# Substitutions in a minibinder against a PaaI family thioesterase

The target is a PaaI family thioesterase from Lolliginicoccus.

Target sequence: MPPIDTDQPRTRSIINAFIQQSIPAVPRLGIEVVELREGRAVSALPLEGNANHFGAMYAGSLFCAGELLAGVLVAPSFDFAAYYPTVKHLAIDYLRPARTDVLATAELDTTTLERMRADVTAQGRASWQLDVEITDTSGEIVATMSGECQVRSWT

Starting binder sequence: MTEEEIDRLIRIALHLASLAEAYLELDEEQRKKLIELTKEFFKEELGEKAGEKAKKLVRKAFKKADER

This is the structural model for those sequences.
Amino acid sequence: MPPIDTDQPRTRSIINAFIQQSIPAVPRLGIEVVELREGRAVSALPLEGNANHFGAMYAGSLFCAGELLAGVLVAPSFDFAAYYPTVKHLAIDYLRPARTDVLATAELDTTTLERMRADVTAQGRASWQLDVEITDTSGEIVATMSGECQVRSWT
Amino acid sequence: MTEEEIDRLIRIALHLASLAEAYLELDEEQRKKLIELTKEFFKEELGEKAGEKAKKLVRKAFKKADER
Repeated sequence: MPPIDTDQPRTRSIINAFIQQSIPAVPRLGIEVVELREGRAVSALPLEGNANHFGAMYAGSLFCAGELLAGVLVAPSFDFAAYYPTVKHLAIDYLRPARTDVLATAELDTTTLERMRADVTAQGRASWQLDVEITDTSGEIVATMSGECQVRSWT
Repeated sequence: MTEEEIDRLIRIALHLASLAEAYLELDEEQRKKLIELTKEFFKEELGEKAGEKAKKLVRKAFKKADER
């Protein structure tokens, strides 16, 4: 498979523009994908426009920033022409107030990706666990997410 | 950007915005609209060849979905 650097600024700009056109809630909340490579994805959520009257991040905005990563994380590894992502279950734990911009981070290791590739080949689908850490600008974890996701064959 | 890199970028982007179960429920008129919007987006961003590649990829996904 030919490599592409999804972290190049122009590549990231095109990816974000397509997401924003396709999912109008994303630009309304100010969510952007700021890092994307095989096995790693990061979205950013600004505090501005998402804070409550106490200056803390709206809980629903935090969920949206992390939920976006369910499809985003697997996109570099699975061909849209053959497969599509789904989310079966997703839960969030709010650990402390977020009072800055935040980042939502999700990763998949190479072993899990290889298992998923074998499963889609053998069964037309692969289940995988989404784990998201949402951190503020000091690096403190303000929320975590856990979910059951799949990559499924179109056929 | 090479043709191969453009093709890969389109495939990644389509994954990121995919509402794949919604794709399965689209009627023919809705499918035509999605194909044209996707084509026009990539044509604007990356030129005529990219638009045609995007159109082809979305149409292929619909064909595969219709096979089961």

Every structure here is a model, and every effect on binding was computed rather than measured.

## 1. Leu16 to Ile

We begin in the binder's first helix, where Leu16 to Ile greatly improved the modelled interface and gave a new running best. Both side chains lay against the target's Ile19, Val72 and Ala75. With the partners unchanged, the contacts don't explain the gain, though isoleucine's earlier branch may have fitted this hydrophobic patch more closely.

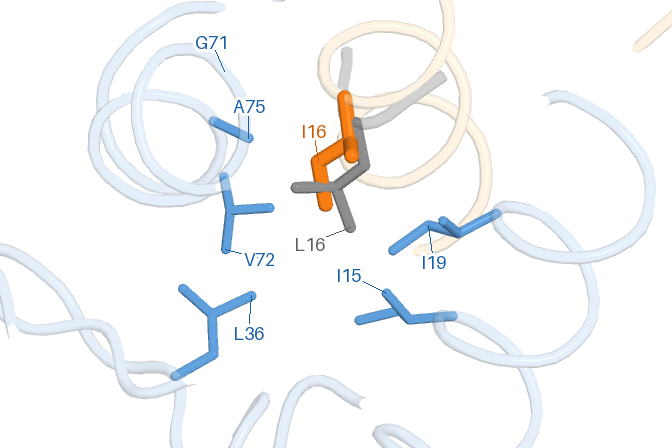
Leu16 to Ile near the target's Ile19, Val72 and Ala75, with the old side chain gray, the new one orange and target residues blue. The close-ups each come from a single predicted structure, whose polar contacts are dashed; the text follows the consensus of the predictions, so the two can differ.

## 2. Arg11 to His, Leu14 to Trp

Arg11 to His with Leu14 to Trp had a strongly negative predicted effect. Arg11 had formed a salt bridge with the target's Asp79, while Leu14 touched its Phe18 and Phe80. The variant could not be placed reliably. Shorter, mostly neutral histidine could have broken the bridge, or tryptophan could have crowded the rings.

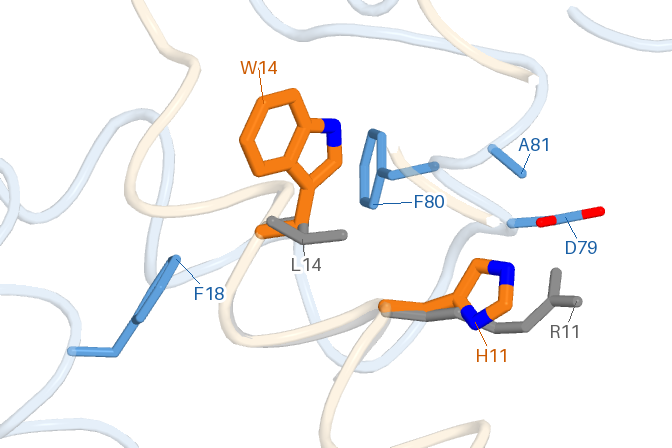
Arg11 to His and Leu14 to Trp near the target's Phe18, Asp79 and Phe80.

## 3. Glu5 to Met

Glu5 to Met left predicted binding essentially unchanged. Methionine settled against the target's Ile4, which glutamate had only grazed, but this extra contact apparently counted for little. Glu5 stayed.

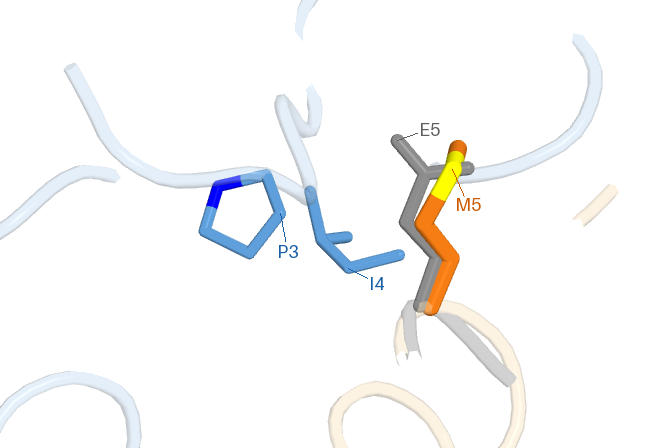
Glu5 to Met beside the target's Pro3 and Ile4.

## 4. Leu14 to Asn, Leu46 to Tyr, Arg68 to Glu

With Leu14 to Asn, Leu46 to Tyr and Arg68 to Glu, the modelled interface deteriorated sharply, and no dependable pose emerged. Asparagine put a polar group where leucine had met the target's Phe18 and Phe80, and tyrosine enlarged a residue touching its Ile14. The terminal Arg68, although near the target's like-charged Arg152, had hydrogen-bonded to its Tyr84 and the backbone of Ser153 and Trp154. Any of the three substitutions could have been responsible.

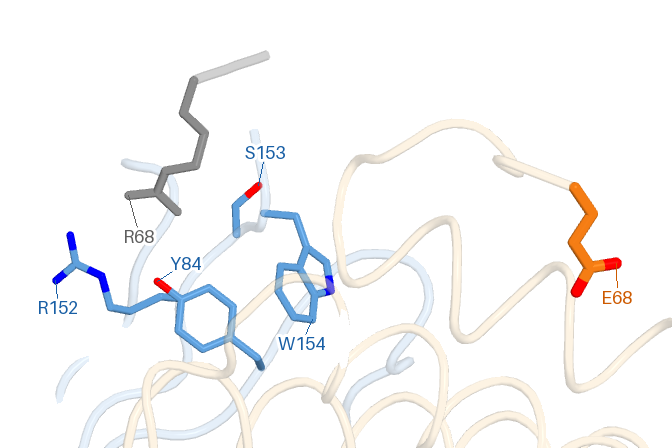
Arg68 to Glu, laid onto the earlier pose, near the target's Tyr84, Arg152, Ser153 and Trp154.

## 5. Ala17 to Val, Ala20 to Ile, Ala65 to Glu

Together, Ala17 to Val, Ala20 to Ile and Ala65 to Glu were predicted to impair binding. Val17 added the target's Ile19 and Ser22 to alanine's contact with Phe18. Position 20 still met the target's Ile23, and position 65 still only brushed its Trp154. However, the binder's Tyr23 and Leu24 both left Trp154, so perhaps the added bulk shifted the helix.

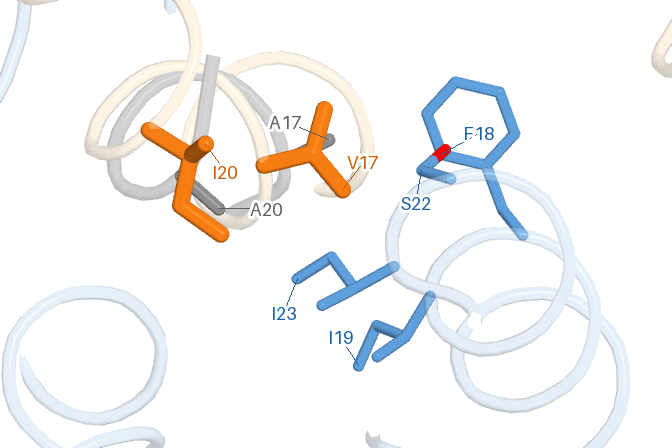
Ala17 to Val and Ala20 to Ile near the target's Phe18, Ile19, Ser22 and Ile23.

## 6. Ile12 to Ala, Leu57 to Gly

The predicted effect of Ile12 to Ala with Leu57 to Gly was severely negative, leaving the binding pose uncertain. Ile12 had covered the target's Ala75 and Pro76, which alanine would struggle to reach. Leu57 had only skimmed the target's Phe80 and Ala81, but glycine might have loosened the binder's third helix.

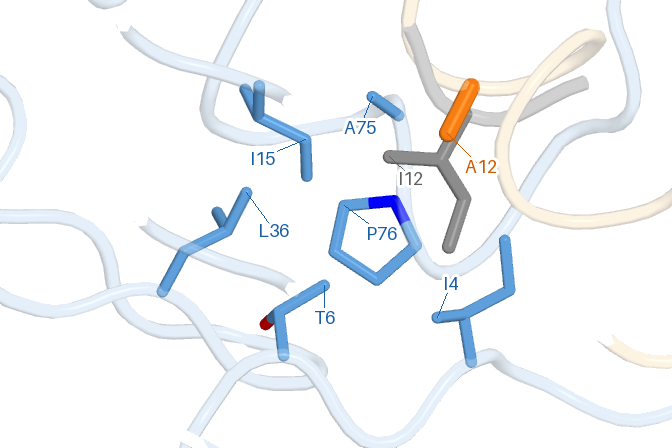
Ile12 to Ala near the target's Ile4, Ala75 and Pro76.

## 7. Arg11 to Ser

On its own, Arg11 to Ser made the modelled interface deteriorate. Serine hydrogen-bonded to the target's Asp79 and the backbone of Phe80, but the salt bridge was gone. Here, neutral hydrogen bonds seemed an incomplete replacement for a charge pair.

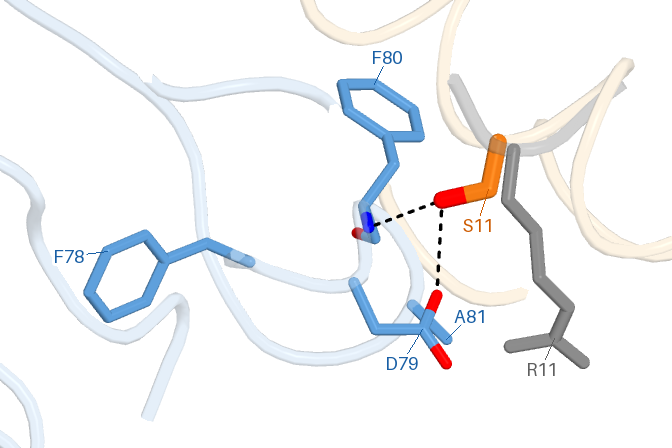
Arg11 to Ser beside the target's Asp79 and Phe80.

## 8. Leu9 to Tyr, Arg68 to His

Leu9 to Tyr and Arg68 to His were predicted to impair binding badly, and the model found no convincing arrangement. Leu9 had rested on the target's Ile14 and Ile15, where tyrosine may have been too large. Histidine may also have been too short to keep Arg68's hydrogen bonds around the target's Trp154.

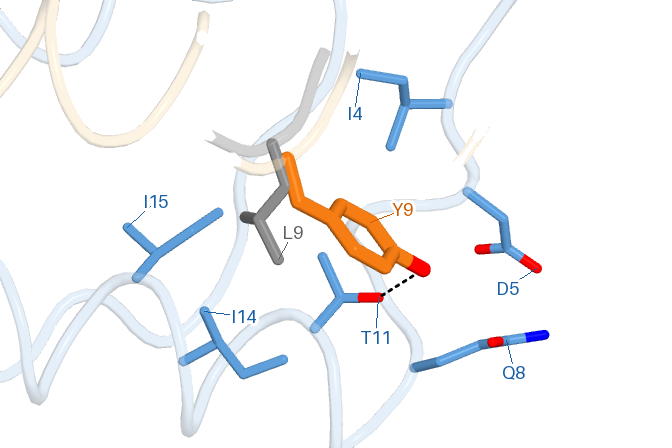
Leu9 to Tyr near the target's Ile4, Ile14 and Ile15.

## 9. Ala13 to Leu, Ala61 to Val

Next came Ala13 to Leu and Ala61 to Val. The predicted effect was strongly positive, and this design became the running best. Leu13 kept alanine's contact with the target's Phe18 and reached Ile15 too. Val61 offered a larger surface to the same target rings as before, Phe80 and Trp154. Both plausibly filled hydrophobic space, though we cannot divide the credit.

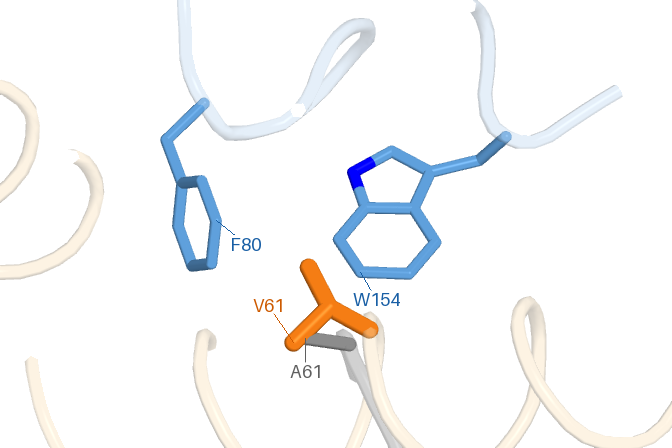
Ala61 to Val beside the target's Phe80 and Trp154.

## 10. Glu21 to Asp, Phe41 to Asn, Arg68 to Leu

Combining Glu21 to Asp, Phe41 to Asn and Arg68 to Leu caused the modelled interface to deteriorate drastically, with no trustworthy pose. Glu21 had touched the target's Ser22, and Arg68 by now only grazed its Tyr84 and Trp154. Phe41, in the second helix, had spanned the target's Ile14, Ala17, Phe18 and Gln21. Losing that broad ring was a likely cause, though it was not tested alone.

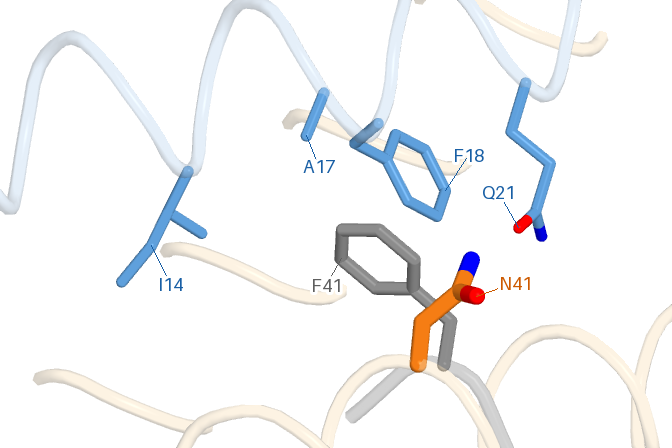
Phe41 to Asn, laid onto the earlier pose, near the target's Ile14, Ala17, Phe18 and Gln21.

## 11. Arg8 to Met, Leu9 to Ile, Glu21 to Gln

For Arg8 to Met, Leu9 to Ile and Glu21 to Gln, the predicted effect was heavily negative. Met8 still lay along the target's N-terminus but lacked arginine's hydrogen bonds to the backbone of Pro2 and Pro3. Ile9 withdrew from the target's Ile15 and scarcely met Ile14. Gln21 gained a hydrogen bond to the backbone of the target's Ser22, apparently not enough to compensate.

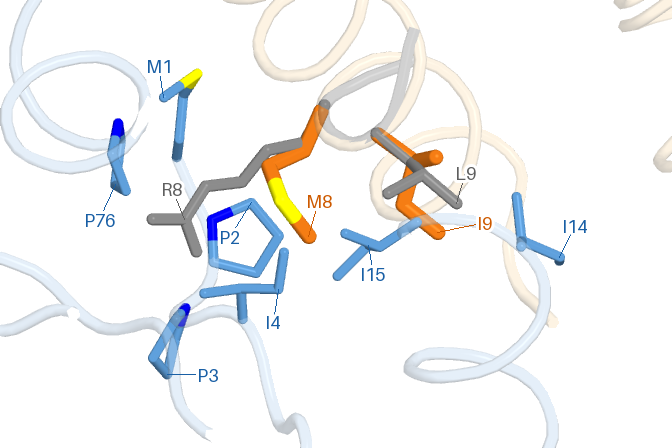
Arg8 to Met and Leu9 to Ile near the target's Pro2, Pro3, Ile14 and Ile15.

## 12. Glu40 to Asp

Glu40 to Asp was predicted to impair binding substantially. Neither residue made lasting contact with the target, so there is no direct explanation. Other contacts shifted, with the binder's Leu9 leaving the target's Ile15 and its Ile12 leaving the target's Ile4.

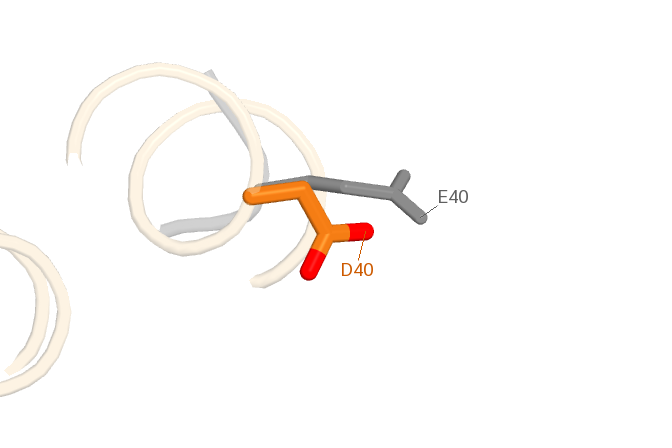
Glu40 to Asp, with no target residue close enough to draw.

## 13. Ala17 to Leu

After Ala17 to Leu, the modelled interface deteriorated markedly. Leucine touched only the target's Phe18, as alanine had, while the binder's Ile12 and Leu57 lost contacts elsewhere. Taken with the valine in design 5, this suggested little spare room at position 17.

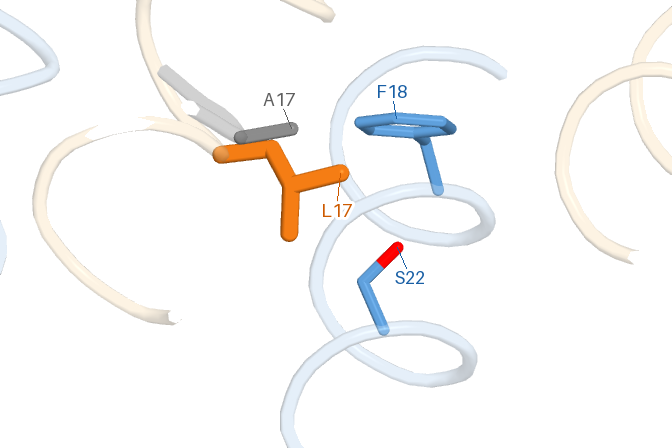
Ala17 to Leu beside the target's Phe18 and Ser22.

## 14. His15 to Phe, Leu37 to Arg, Ala65 to Ile

His15 to Phe, Leu37 to Arg and Ala65 to Ile were predicted to improve binding, and all three entered the running best. His15 had touched the target's Ala75, Phe80 and Pro85 and hydrogen-bonded to the Phe78 backbone. Phenylalanine gave up that bond, kept the other contacts, and also pressed against Val74, Phe78, Tyr83, Tyr84 and Val151. Such a hydrophobic pocket plausibly preferred a nonpolar ring. But Arg37 also engaged the target's Gln21 more fully, and Ile65 replaced alanine against its Trp154, so the credit belongs to the set.

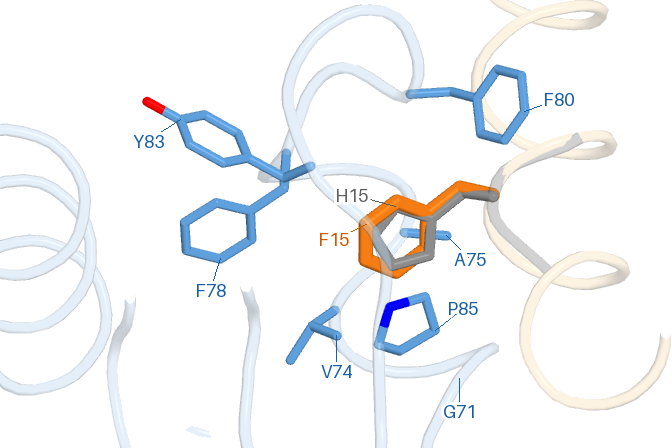
His15 to Phe among the target's Val74, Ala75, Phe78, Phe80, Tyr83 and Pro85.

## 15. Glu45 to Gln, Val58 to Leu

Glu45 to Gln with Val58 to Leu had a neutral predicted effect. Gln45 preserved the backbone hydrogen bond to the target's Arg10 and touched Ile14. Leu58 reached the target's Phe80, which valine had not. The new contacts brought no evident benefit, and neither substitution was kept.

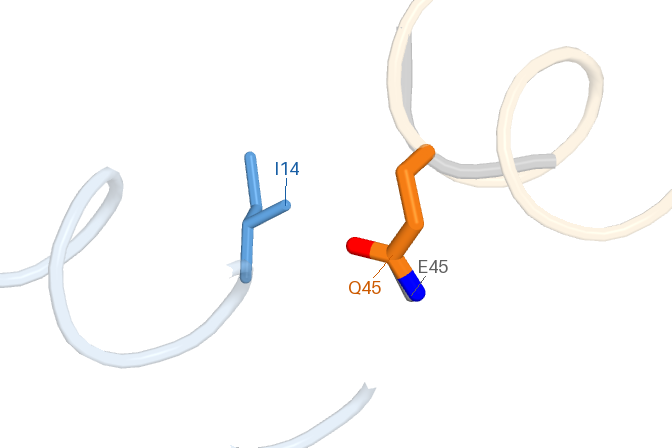
Glu45 to Gln beside the target's Ile14.

## 16. Leu46 to Phe

The modelled interface held steady with Leu46 to Phe. The ring kept leucine's contact with the target's Ile14 and added Arg10. This position seemed to tolerate bulk without rewarding it, so Leu46 remained.

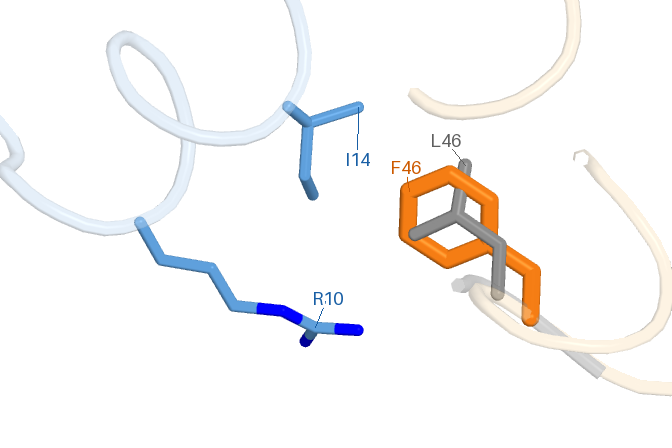
Leu46 to Phe beside the target's Arg10 and Ile14.

## 17. Ile12 to Ser, Phe15 to Trp, Lys64 to Ala

Ile12 to Ser, Phe15 to Trp and Lys64 to Ala were predicted to impair binding greatly. Ser12 traded hydrophobic contact with the target's Ala75 and Pro76 for a hydrogen bond to the Ala75 backbone. Trp15 retained phenylalanine's partners and bonded to the backbone of the target's Gly71, while Ala64 lost lysine's bond to the backbone of its Ala81. Lost packing, a crowded pocket or the missing lysine could each have outweighed the new bonds.

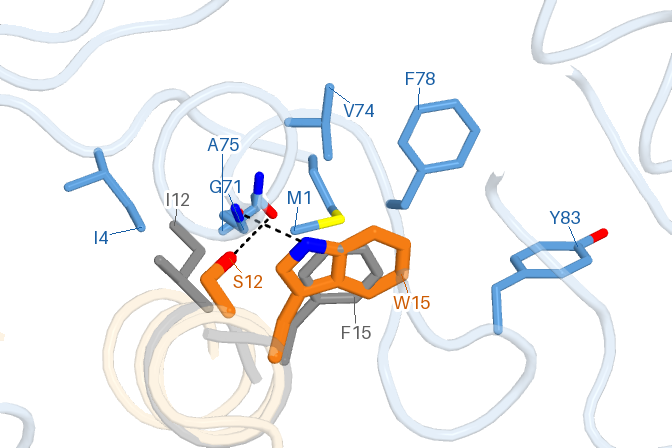
Phe15 to Trp and Ile12 to Ser near the target's Ile4, Gly71, Ala75 and Phe78.

## 18. Glu40 to Asp

Glu40 to Asp, now made on the newer running best, left predicted binding about level and was not adopted. Again, neither residue steadily touched the target. The loss in design 12 may therefore have reflected that background, or variability in the prediction.

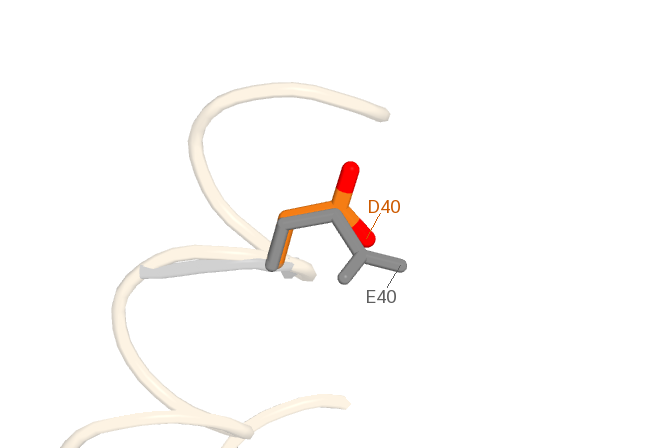
Glu40 to Asp, with no target residue within drawing range.

## 19. Leu9 to Ile

Leu9 to Ile alone made no appreciable difference to the modelled interface, and Leu9 stayed. Leucine had rested on the target's Ile4, Ile14 and Ile15, whereas isoleucine merely brushed Ile4, Thr11 and Ile14. That tolerance pointed toward the other substitutions in design 11, although the background differed.

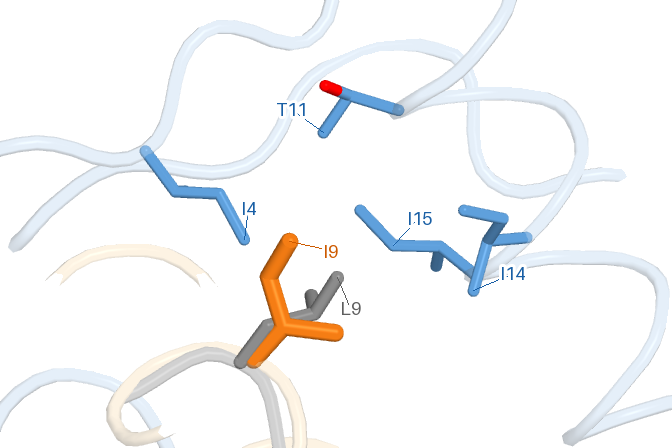
Leu9 to Ile near the target's Ile4, Thr11, Ile14 and Ile15.

## What this target wants from a binder

The best overall was design 14, with a confidently modelled interface and far better predicted binding than the start. It carried Leu13, Phe15, Ile16, Arg37, Val61 and Ile65.

Final binder sequence: MTEEEIDRLIRILLFIASLAEAYLELDEEQRKKLIERTKEFFKEELGEKAGEKAKKLVRKVFKKIDER

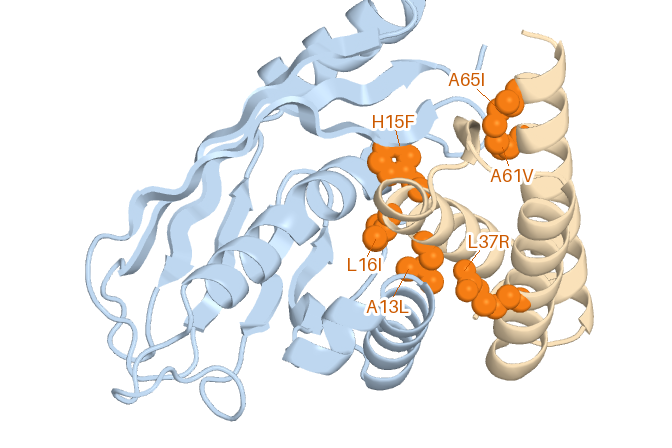
The final complex, with the target pale blue, the binder pale orange and side chains that differ from the start as orange spheres.

The predictions favor a hydrophobic face on the binder's first helix, sized to each site. The clearest evidence was for Ile16 against the target's Ile19, Val72 and Ala75. Support from combined substitutions extended to Phe15 in the pocket around the target's Phe78, Tyr83 and Pro85, Ile12 over its Ala75 and Pro76, and leucines at 13 and 14 against its Phe18. On the flanking helices, the models favor Phe41 over the target's Phe18, with aliphatic Val61 and Ile65 at its Trp154.

Among polar contacts, they favor Arg11 paired with the target's Asp79 and, less certainly, Arg8 and Lys64 bonding to the target's backbone.

They disfavor enlarging Ala17 or removing the charge at 11, and designs that put small or polar residues at 12, 14 or 41 fared poorly, though always alongside other substitutions. Extra peripheral contacts at 5, 45, 46 and 58 brought no predicted gain.